Biochemist: A phenylalanine sits on a helix of our target, a response regulator receiver protein from Chromatiaceae, with acidic residues all around it. Facing it is an antibody Fv.

The target: MAKLILIDDEDLVRYSLAKVLRKAGHEVIEAENGSHLMSTLEHESPDLIITDLIMPEQDGLGVLFDLRQAGSDIPVIAISGGGRLVDESFLDVALDMGAKAVLEKPFTNERLLAEIDRLL

The starting antibody: VH: QVQLVQSGAEMKKPGSSVKVSCKASGGTSSMLNVDWVRQAPGQGLEWMGGIRLDRDSTKYAEKFQGRLTITADRATNTAYMELSSLRFEDTAIYYCARGSDEGGFDLVLEYWGQGTLVTVSS VL: DIVMTQSPLSLPVTPGEPASISCRSNQSLNASPYLFLLNWYLQRPGQSPQVLIYFFSNRAPGVPDRFSGSGSGTDFTLKISRVEAEDVGVYYCMQSLRRPKTFGPGTKVDIK

The predicted pose of the binder on its target:
């Protein structure tokens, strides 16, 4: 049982993941991108953040940087949108920037829940 | 305060190998995520490769692939680089460098070793 | 590989005056729309490099506020608002977006 922020710009993907997380007993705050994350953190105290790496406006690398600059220790799971444009270098950059795990789409619901449990 | 202390200067002949150590001490992190950068006399900096022990990953710049091996020993908090088939142009100061925290900010080489001069001559 | 260039390669300076160093990459360094993975290092004579600016505009801890970084995409600038004697050395930009990480050729700053 934890409070999660889920950031993903694909409505159907975000909806599906949020349902899985809520069914597992978690409270989920949804966002389409990272632009409002820091203002959300002024009012919310999440236990973990799940963010897609590729999003319009503020993407997942920007989320990782903002958290670092704020001195946040909130663990982040970065989700790779896949495709040929997101290569191994981007995954390494996310990890080198502070992500605690990277999940490459497609992944199972069980894998996501297991990573959440490991990081909580 | 993180400190990186490297092994001493080496004199080597062409065709031989050199192994340079980099021991980390201080700070709060026991993870060895280390990059290796070299600098030929009077020249600029050249990234050679790096190891990320937290995810068992080692990457090399293509020009060193096959000649460079980077390893680390978690028990002694020491990273190593070994460069084989040495040539005259491998004469350089070799630096180890890393980020400042327990991982997650390794894109910024904040802490540097003192450098190890390797001279390749016949 | 991402190729980094710097201009000028040699920069004689007078203490108290401003200095500016340019760095250019042959590919965009965007990690996000407002974040570029471009770092600046100073190597003083006989010393290891030290980071001055990370991610194009963020001063590293302990770096005086006379140093500032700016830029976007492929073009970046390091400025020293008033040069001091201890600012002598070689300044390198480095990209860390793609492997291999690559440095510019360096700009040697010297008192004239």

What holds them together?

Structural biologist: Every structure and outcome here comes from comparing computed models, not from measurement. Numbering runs sequentially along each chain; antibody residues are marked heavy or light, and the rest are the target's. That phenylalanine, Phe65, meets light Leu35, Tyr54 and Phe55. Heavy Arg52 and Arg55 form salt bridges with Asp96, while heavy Phe105 and Leu107 lie against Met97.

Biochemist: Taking that design as the reference, how does light Pro33Lys compare? The CDR-L1 proline grazes Glu57 and Asp59.

Structural biologist: It probably outperforms the reference, and replaces it. The lysine forms a salt bridge with Glu57, so a positive charge seems to suit this acidic loop.

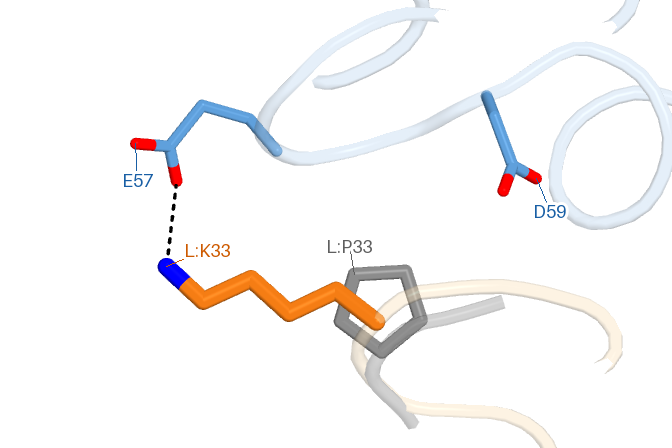
Light Pro33Lys beside target Glu57 and Asp59, with the old side chain gray, the new one orange and target residues blue. These views use one predicted model apiece and draw its polar contacts as dashes; only those that persist from model to model count as bonds in the text.

Biochemist: Does light Leu97Pro cost us anything? That CDR-L3 leucine brushes Ser89, Phe90 and Val93.

Structural biologist: Yes, predicted binding falls sharply, so we keep leucine. The variant has no reliable placement, but proline may distort the loop.

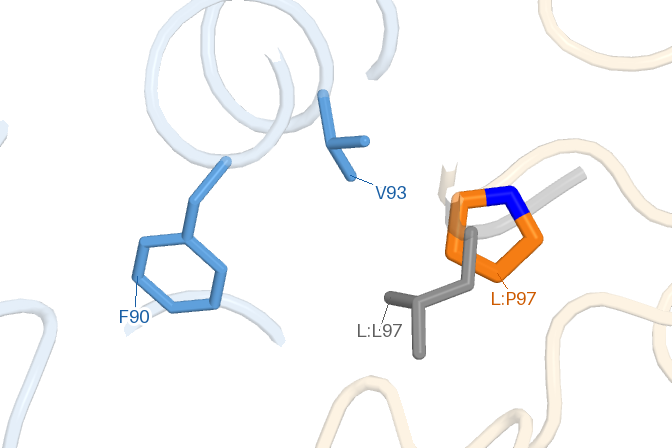
Light Leu97Pro near target Phe90 and Val93.

Biochemist: What happens with heavy Arg55Lys/light Tyr34His? The CDR-H2 arginine rests on Leu95 and pairs with Asp96; the tyrosine skims Glu57.

Structural biologist: Modelled binding gets weaker, and the reference stays. The pose is uncertain. Lysine might fit Asp96 less well than arginine's broad, flat tip, but either mutation could be responsible.

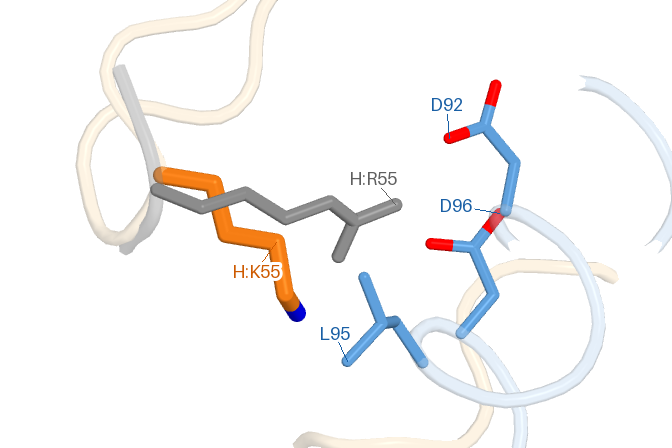
Heavy Arg55Lys near target Asp92, Leu95 and Asp96.

Biochemist: Evaluate heavy Ser100Asp/heavy Leu107His/light Tyr34Arg. In CDR-H3, the serine hydrogen-bonds to Arg68 and the leucine contacts Val93, Asp96 and Met97. The tyrosine still only skims Glu57.

Structural biologist: It is predicted to underperform the reference, so we drop it. No dependable pose emerges. A polar histidine may be unsuited to that largely nonpolar patch, though I can't separate the three mutations.

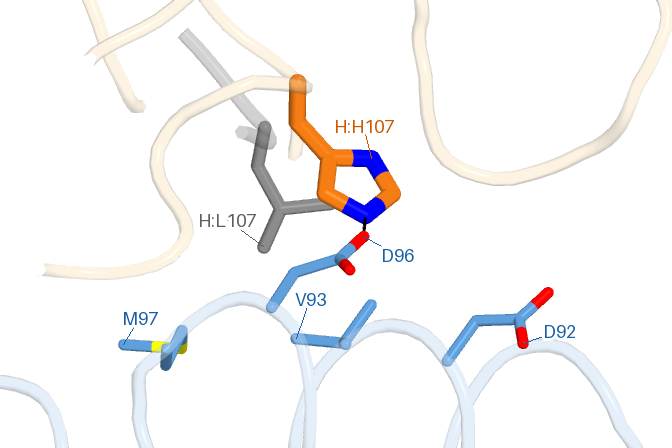
Heavy Leu107His near target Asp92, Val93, Asp96 and Met97.

Biochemist: Is there a price for heavy Leu107Tyr alone, against the same Val93, Asp96 and Met97?

Structural biologist: Yes, a large predicted loss, so leucine stays. The model cannot place this variant with confidence. I infer that the spot favors a compact aliphatic side chain over a ring.

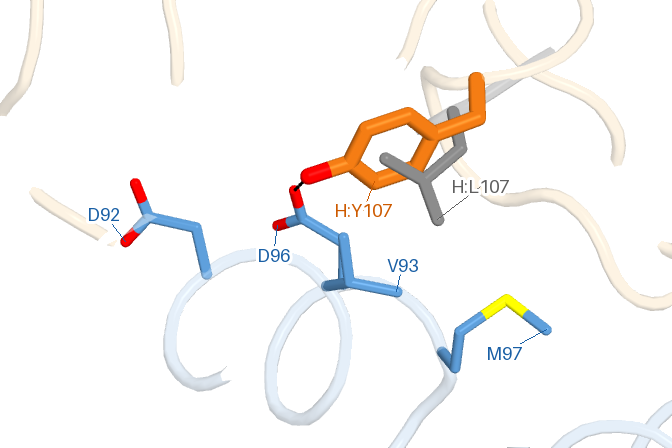
Heavy Leu107Tyr near target Asp92, Val93, Asp96 and Met97.

Biochemist: What if we go with light Tyr54Gly/Leu97Tyr? The framework tyrosine lies on Phe65 and hydrogen-bonds to Gln69; the leucine brushes Ser89, Phe90 and Val93.

Structural biologist: Predicted binding gets much weaker, and we keep neither. The pose is unresolved. Glycine removes both ring and hydroxyl, while the new tyrosine may crowd Phe90; either could matter.

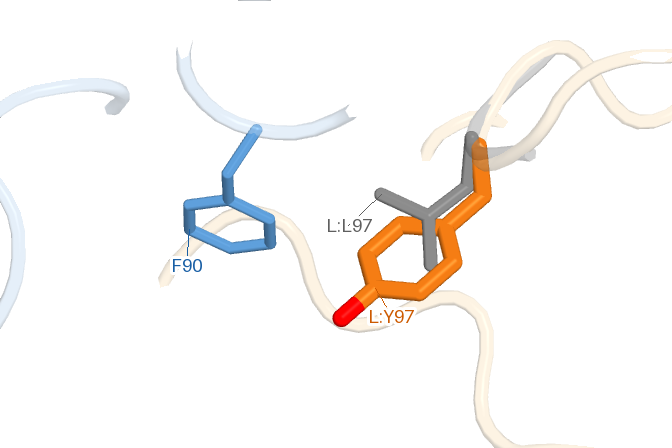
Light Leu97Tyr near target Phe90, with the variant laid onto the earlier design's pose.

Biochemist: How does heavy Gly103Thr measure up? This CDR-H3 glycine just reaches Arg68 and Gly98.

Structural biologist: It probably beats the reference, and we carry it forward. Threonine only grazes Arg68, and hydrogen bonds disappear from heavy Ser100 to Arg68, heavy Gly104 to Met97 and heavy Phe105 to Asp96. The contacts don't explain the gain.

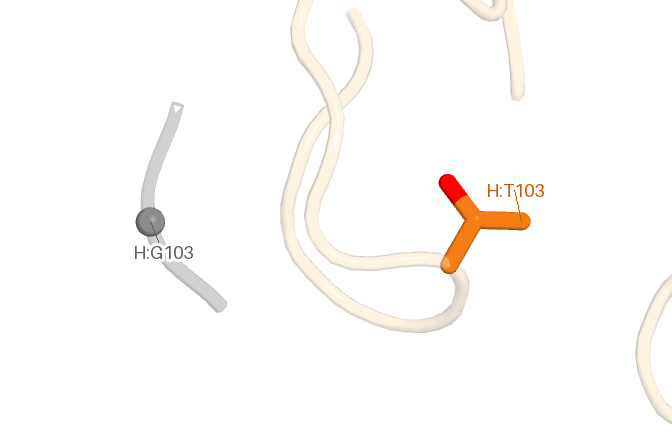
Heavy Gly103Thr, with the old binder laid onto the new pose and no target residue close enough to draw.

Biochemist: Do we lose anything with heavy Phe105Ile/light Leu35Ile? The phenylalanine spans Phe65, Arg68 and Met97, and the leucine sits on Phe65.

Structural biologist: Yes, binding is expected to weaken, so the reference stands. Heavy Ile105 keeps Arg68 and Met97 but misses Phe65, while light Ile35 touches Phe65 and adds Leu61. Losing the aromatic contact is a plausible cause, though not an isolated one.

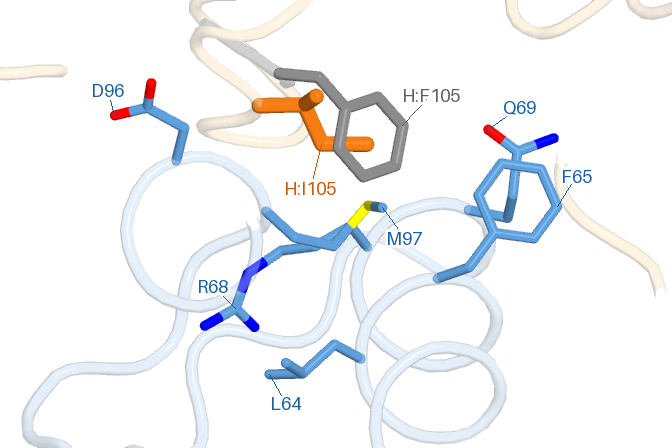
Heavy Phe105Ile near target Leu64, Phe65, Arg68, Gln69, Asp96 and Met97.

Biochemist: What does heavy Leu107Trp/light Leu37Ser/light Tyr54Asn do? Heavy Leu107 contacts Val93, Asp96 and Met97, light Leu37 grazes Val93, and the tyrosine bonds to Gln69.

Structural biologist: Computed binding gets far weaker, and we discard it. There is no trustworthy pose to inspect. Another ring at heavy 107 fits the earlier pattern, but the shortened light side chains could also contribute.

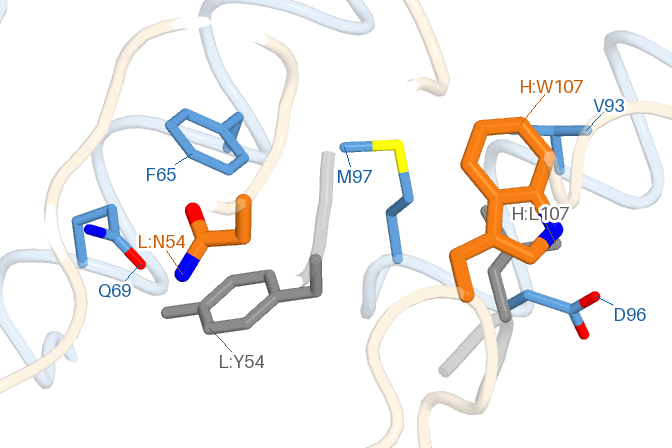
Heavy Leu107Trp and light Tyr54Asn near target Phe65, Gln69, Val93, Asp96 and Met97.

Biochemist: Weigh light Tyr34Arg/Arg99Lys against the reference. The tyrosine now has no steady contact, and the CDR-L3 arginine pairs with Asp92.

Structural biologist: It is predicted to do better, and becomes the reference. Light Arg34 hydrogen-bonds to Gln58 and forms a salt bridge with Asp66. Light Lys99 reaches both Asp92 and Asp96, and light Arg98 gains a hydrogen bond to Ser89. Fuller charge pairing likely helps, with the credit undivided. Light Tyr34Arg also appeared in an earlier losing variant, which casts suspicion on its companions there.

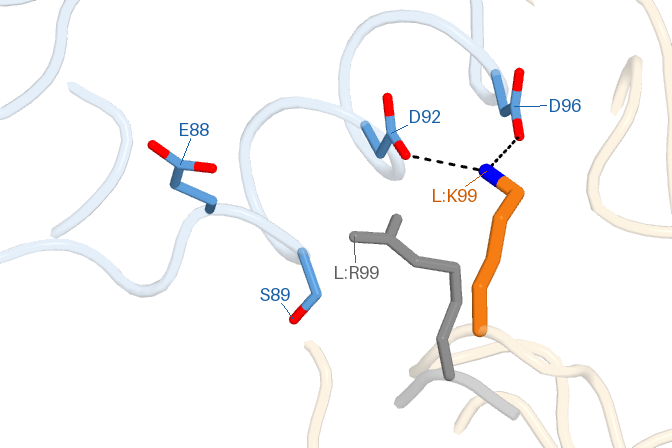
Light Arg99Lys near target Glu88, Ser89, Asp92 and Asp96.

Biochemist: Does light Leu35Ile cost anything by itself? The leucine still sits on Phe65.

Structural biologist: No cost; predicted binding holds, and the reference is unchanged. Isoleucine adds Leu61 and Met97, and light Ser32 bonds to Asp59, without clear benefit. That points toward heavy Phe105Ile as the earlier problem, although the background has since changed.

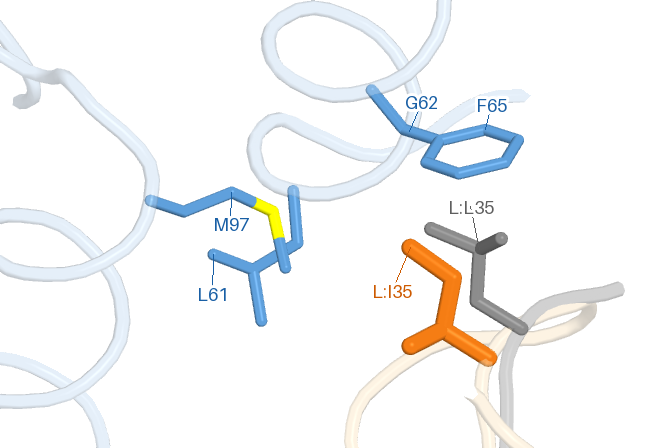
Light Leu35Ile near target Leu61, Gly62, Phe65 and Met97.

Biochemist: What happens with heavy Met31Ile/light Arg98Lys/light Lys101Phe? The arginine pairs with Asp87 and bonds to Ser89. The methionine, in CDR-H1, and the lysine, in CDR-L3, have no steady contacts.

Structural biologist: Modelled binding improves, so this is our new reference. Light Lys98 rests against Ser89 without the salt bridge, and the other two still make no steady contact. Heavy Phe105 regains Phe65, while heavy Leu107 loses Val93 and light Phe55 loses Met97. The loops may settle differently, but these contacts give no clear explanation.

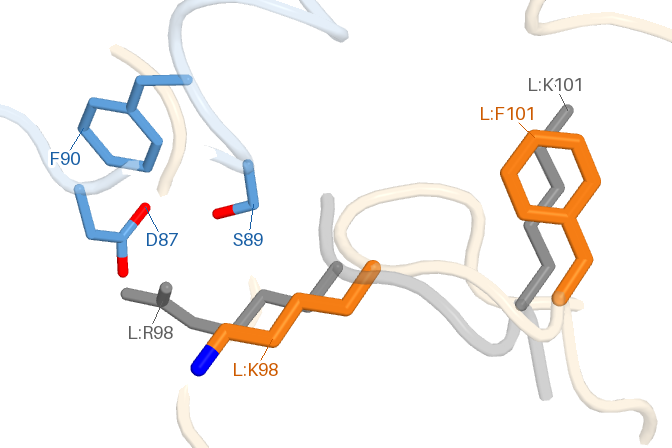
Light Arg98Lys and Lys101Phe near target Asp87, Ser89 and Phe90.

Biochemist: Assess heavy Arg52Lys/light Ser32Arg. The CDR-H2 arginine pairs with Asp96, and the CDR-L1 serine hydrogen-bonds to Asp59.

Structural biologist: It probably falls far below the reference, which we retain. Its placement is unreliable. Lysine may miss the geometry Asp96 needs, or arginine may be too bulky for the serine's spot.

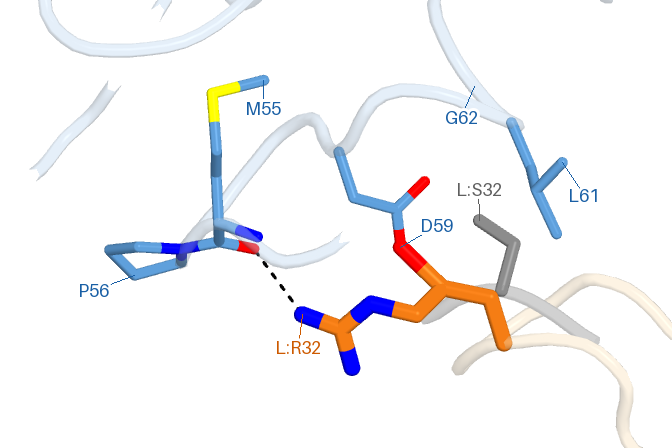
Light Ser32Arg near target Met55, Pro56, Asp59, Leu61 and Gly62.

Biochemist: Is anything lost with heavy Gly104Lys/light Asn58Tyr? The glycine makes a backbone hydrogen bond with Arg68, and the CDR-L2 asparagine touches Phe65.

Structural biologist: No, predicted binding stays about level, and we keep the reference. Lysine lies against Arg68 in place of that bond, and tyrosine keeps Phe65. Heavy Leu107 trades Met97 for Val93, and light Phe55 regains Met97. These exchanges may simply balance.

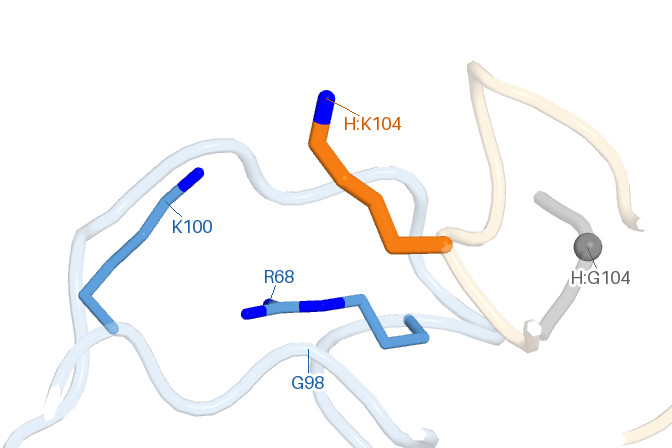
Heavy Gly104Lys near target Arg68, Gly98 and Lys100, with the old binder laid onto the new pose.

Biochemist: What comes of heavy Asp106Asn? The aspartate presses against Asp96, like charge beside like, and their backbones hydrogen-bond.

Structural biologist: Nothing really; computed binding is roughly unchanged, so aspartate stays. Asparagine keeps the packing and backbone bond, while light Phe55 picks up Met97 and light Asn58 leaves Phe65. Perhaps nearby positive side chains already offset the repulsion.

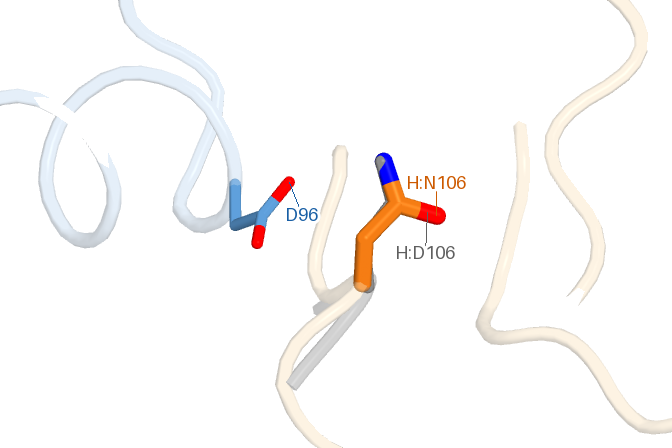
Heavy Asp106Asn beside target Asp96.

Biochemist: How does light Phe56Ala/Asn58Tyr compare? In CDR-L2, the phenylalanine has no steady contact, and the asparagine touches Phe65.

Structural biologist: It probably matches the reference, which stays. Alanine makes no steady contact and tyrosine keeps Phe65. Heavy Leu107 adds Val93, and light Leu35 adds Leu61 and Met97, to little effect. Both mutated positions seem tolerant.

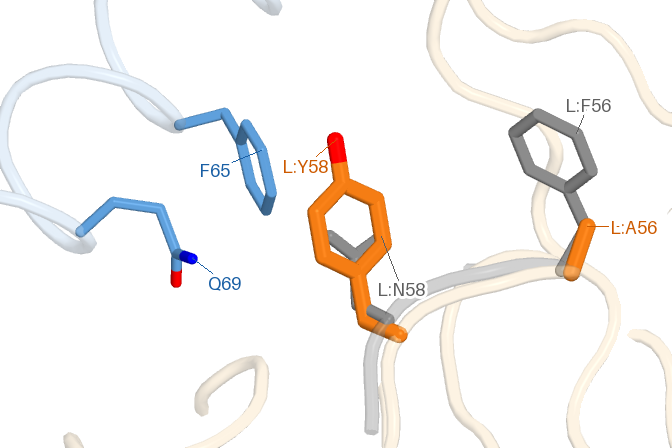
Light Asn58Tyr and Phe56Ala near target Phe65 and Gln69.

Biochemist: Which design comes out best overall?

Structural biologist: The one carrying heavy Met31Ile/Gly103Thr and light Pro33Lys/Tyr34Arg/Arg98Lys/Arg99Lys/Lys101Phe. It is predicted to bind far better than the start, with moderate confidence in its interface.

Its sequence: VH: QVQLVQSGAEMKKPGSSVKVSCKASGGTSSILNVDWVRQAPGQGLEWMGGIRLDRDSTKYAEKFQGRLTITADRATNTAYMELSSLRFEDTAIYYCARGSDETGFDLVLEYWGQGTLVTVSS VL: DIVMTQSPLSLPVTPGEPASISCRSNQSLNASKRLFLLNWYLQRPGQSPQVLIYFFSNRAPGVPDRFSGSGSGTDFTLKISRVEAEDVGVYYCMQSLKKPFTFGPGTKVDIK

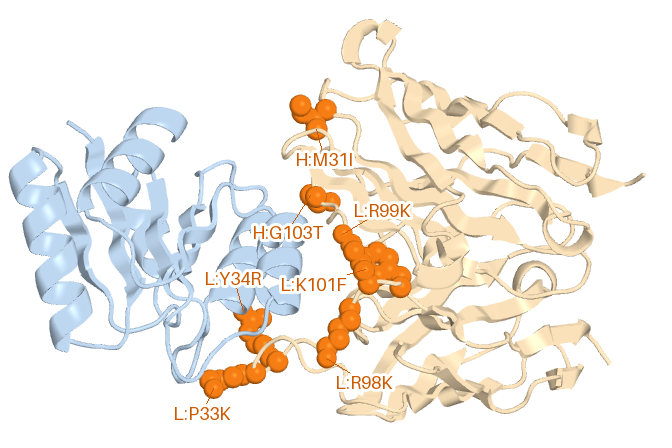
The final complex, with the target pale blue, the binder pale orange and side chains that differ from the start as orange spheres.

Biochemist: So what does this target want?

Structural biologist: The predictions favor a nonpolar core ringed by positive charge. Around Phe65 and Met97, they favor an aromatic at heavy 105, leucine at heavy 107, and leucine or isoleucine at light 35. Light Phe55 also covers Phe65, light Tyr54 bonds to Gln69, and light Leu97 meets Phe90.

For the acidic rim, they favor lysine at light 33 by Glu57, arginine at light 34 by Asp66, lysine at light 99 by Asp92 and Asp96, and the arginines at heavy 52 and 55 by Asp96.

They argue against rings at heavy 107 and proline at light 97. On evidence from combined mutations only, they also discourage shrinking light Tyr54, enlarging light Ser32 or Leu97, and swapping those heavy arginines for lysine. Extra nonpolar contacts alone bring no clear predicted gain.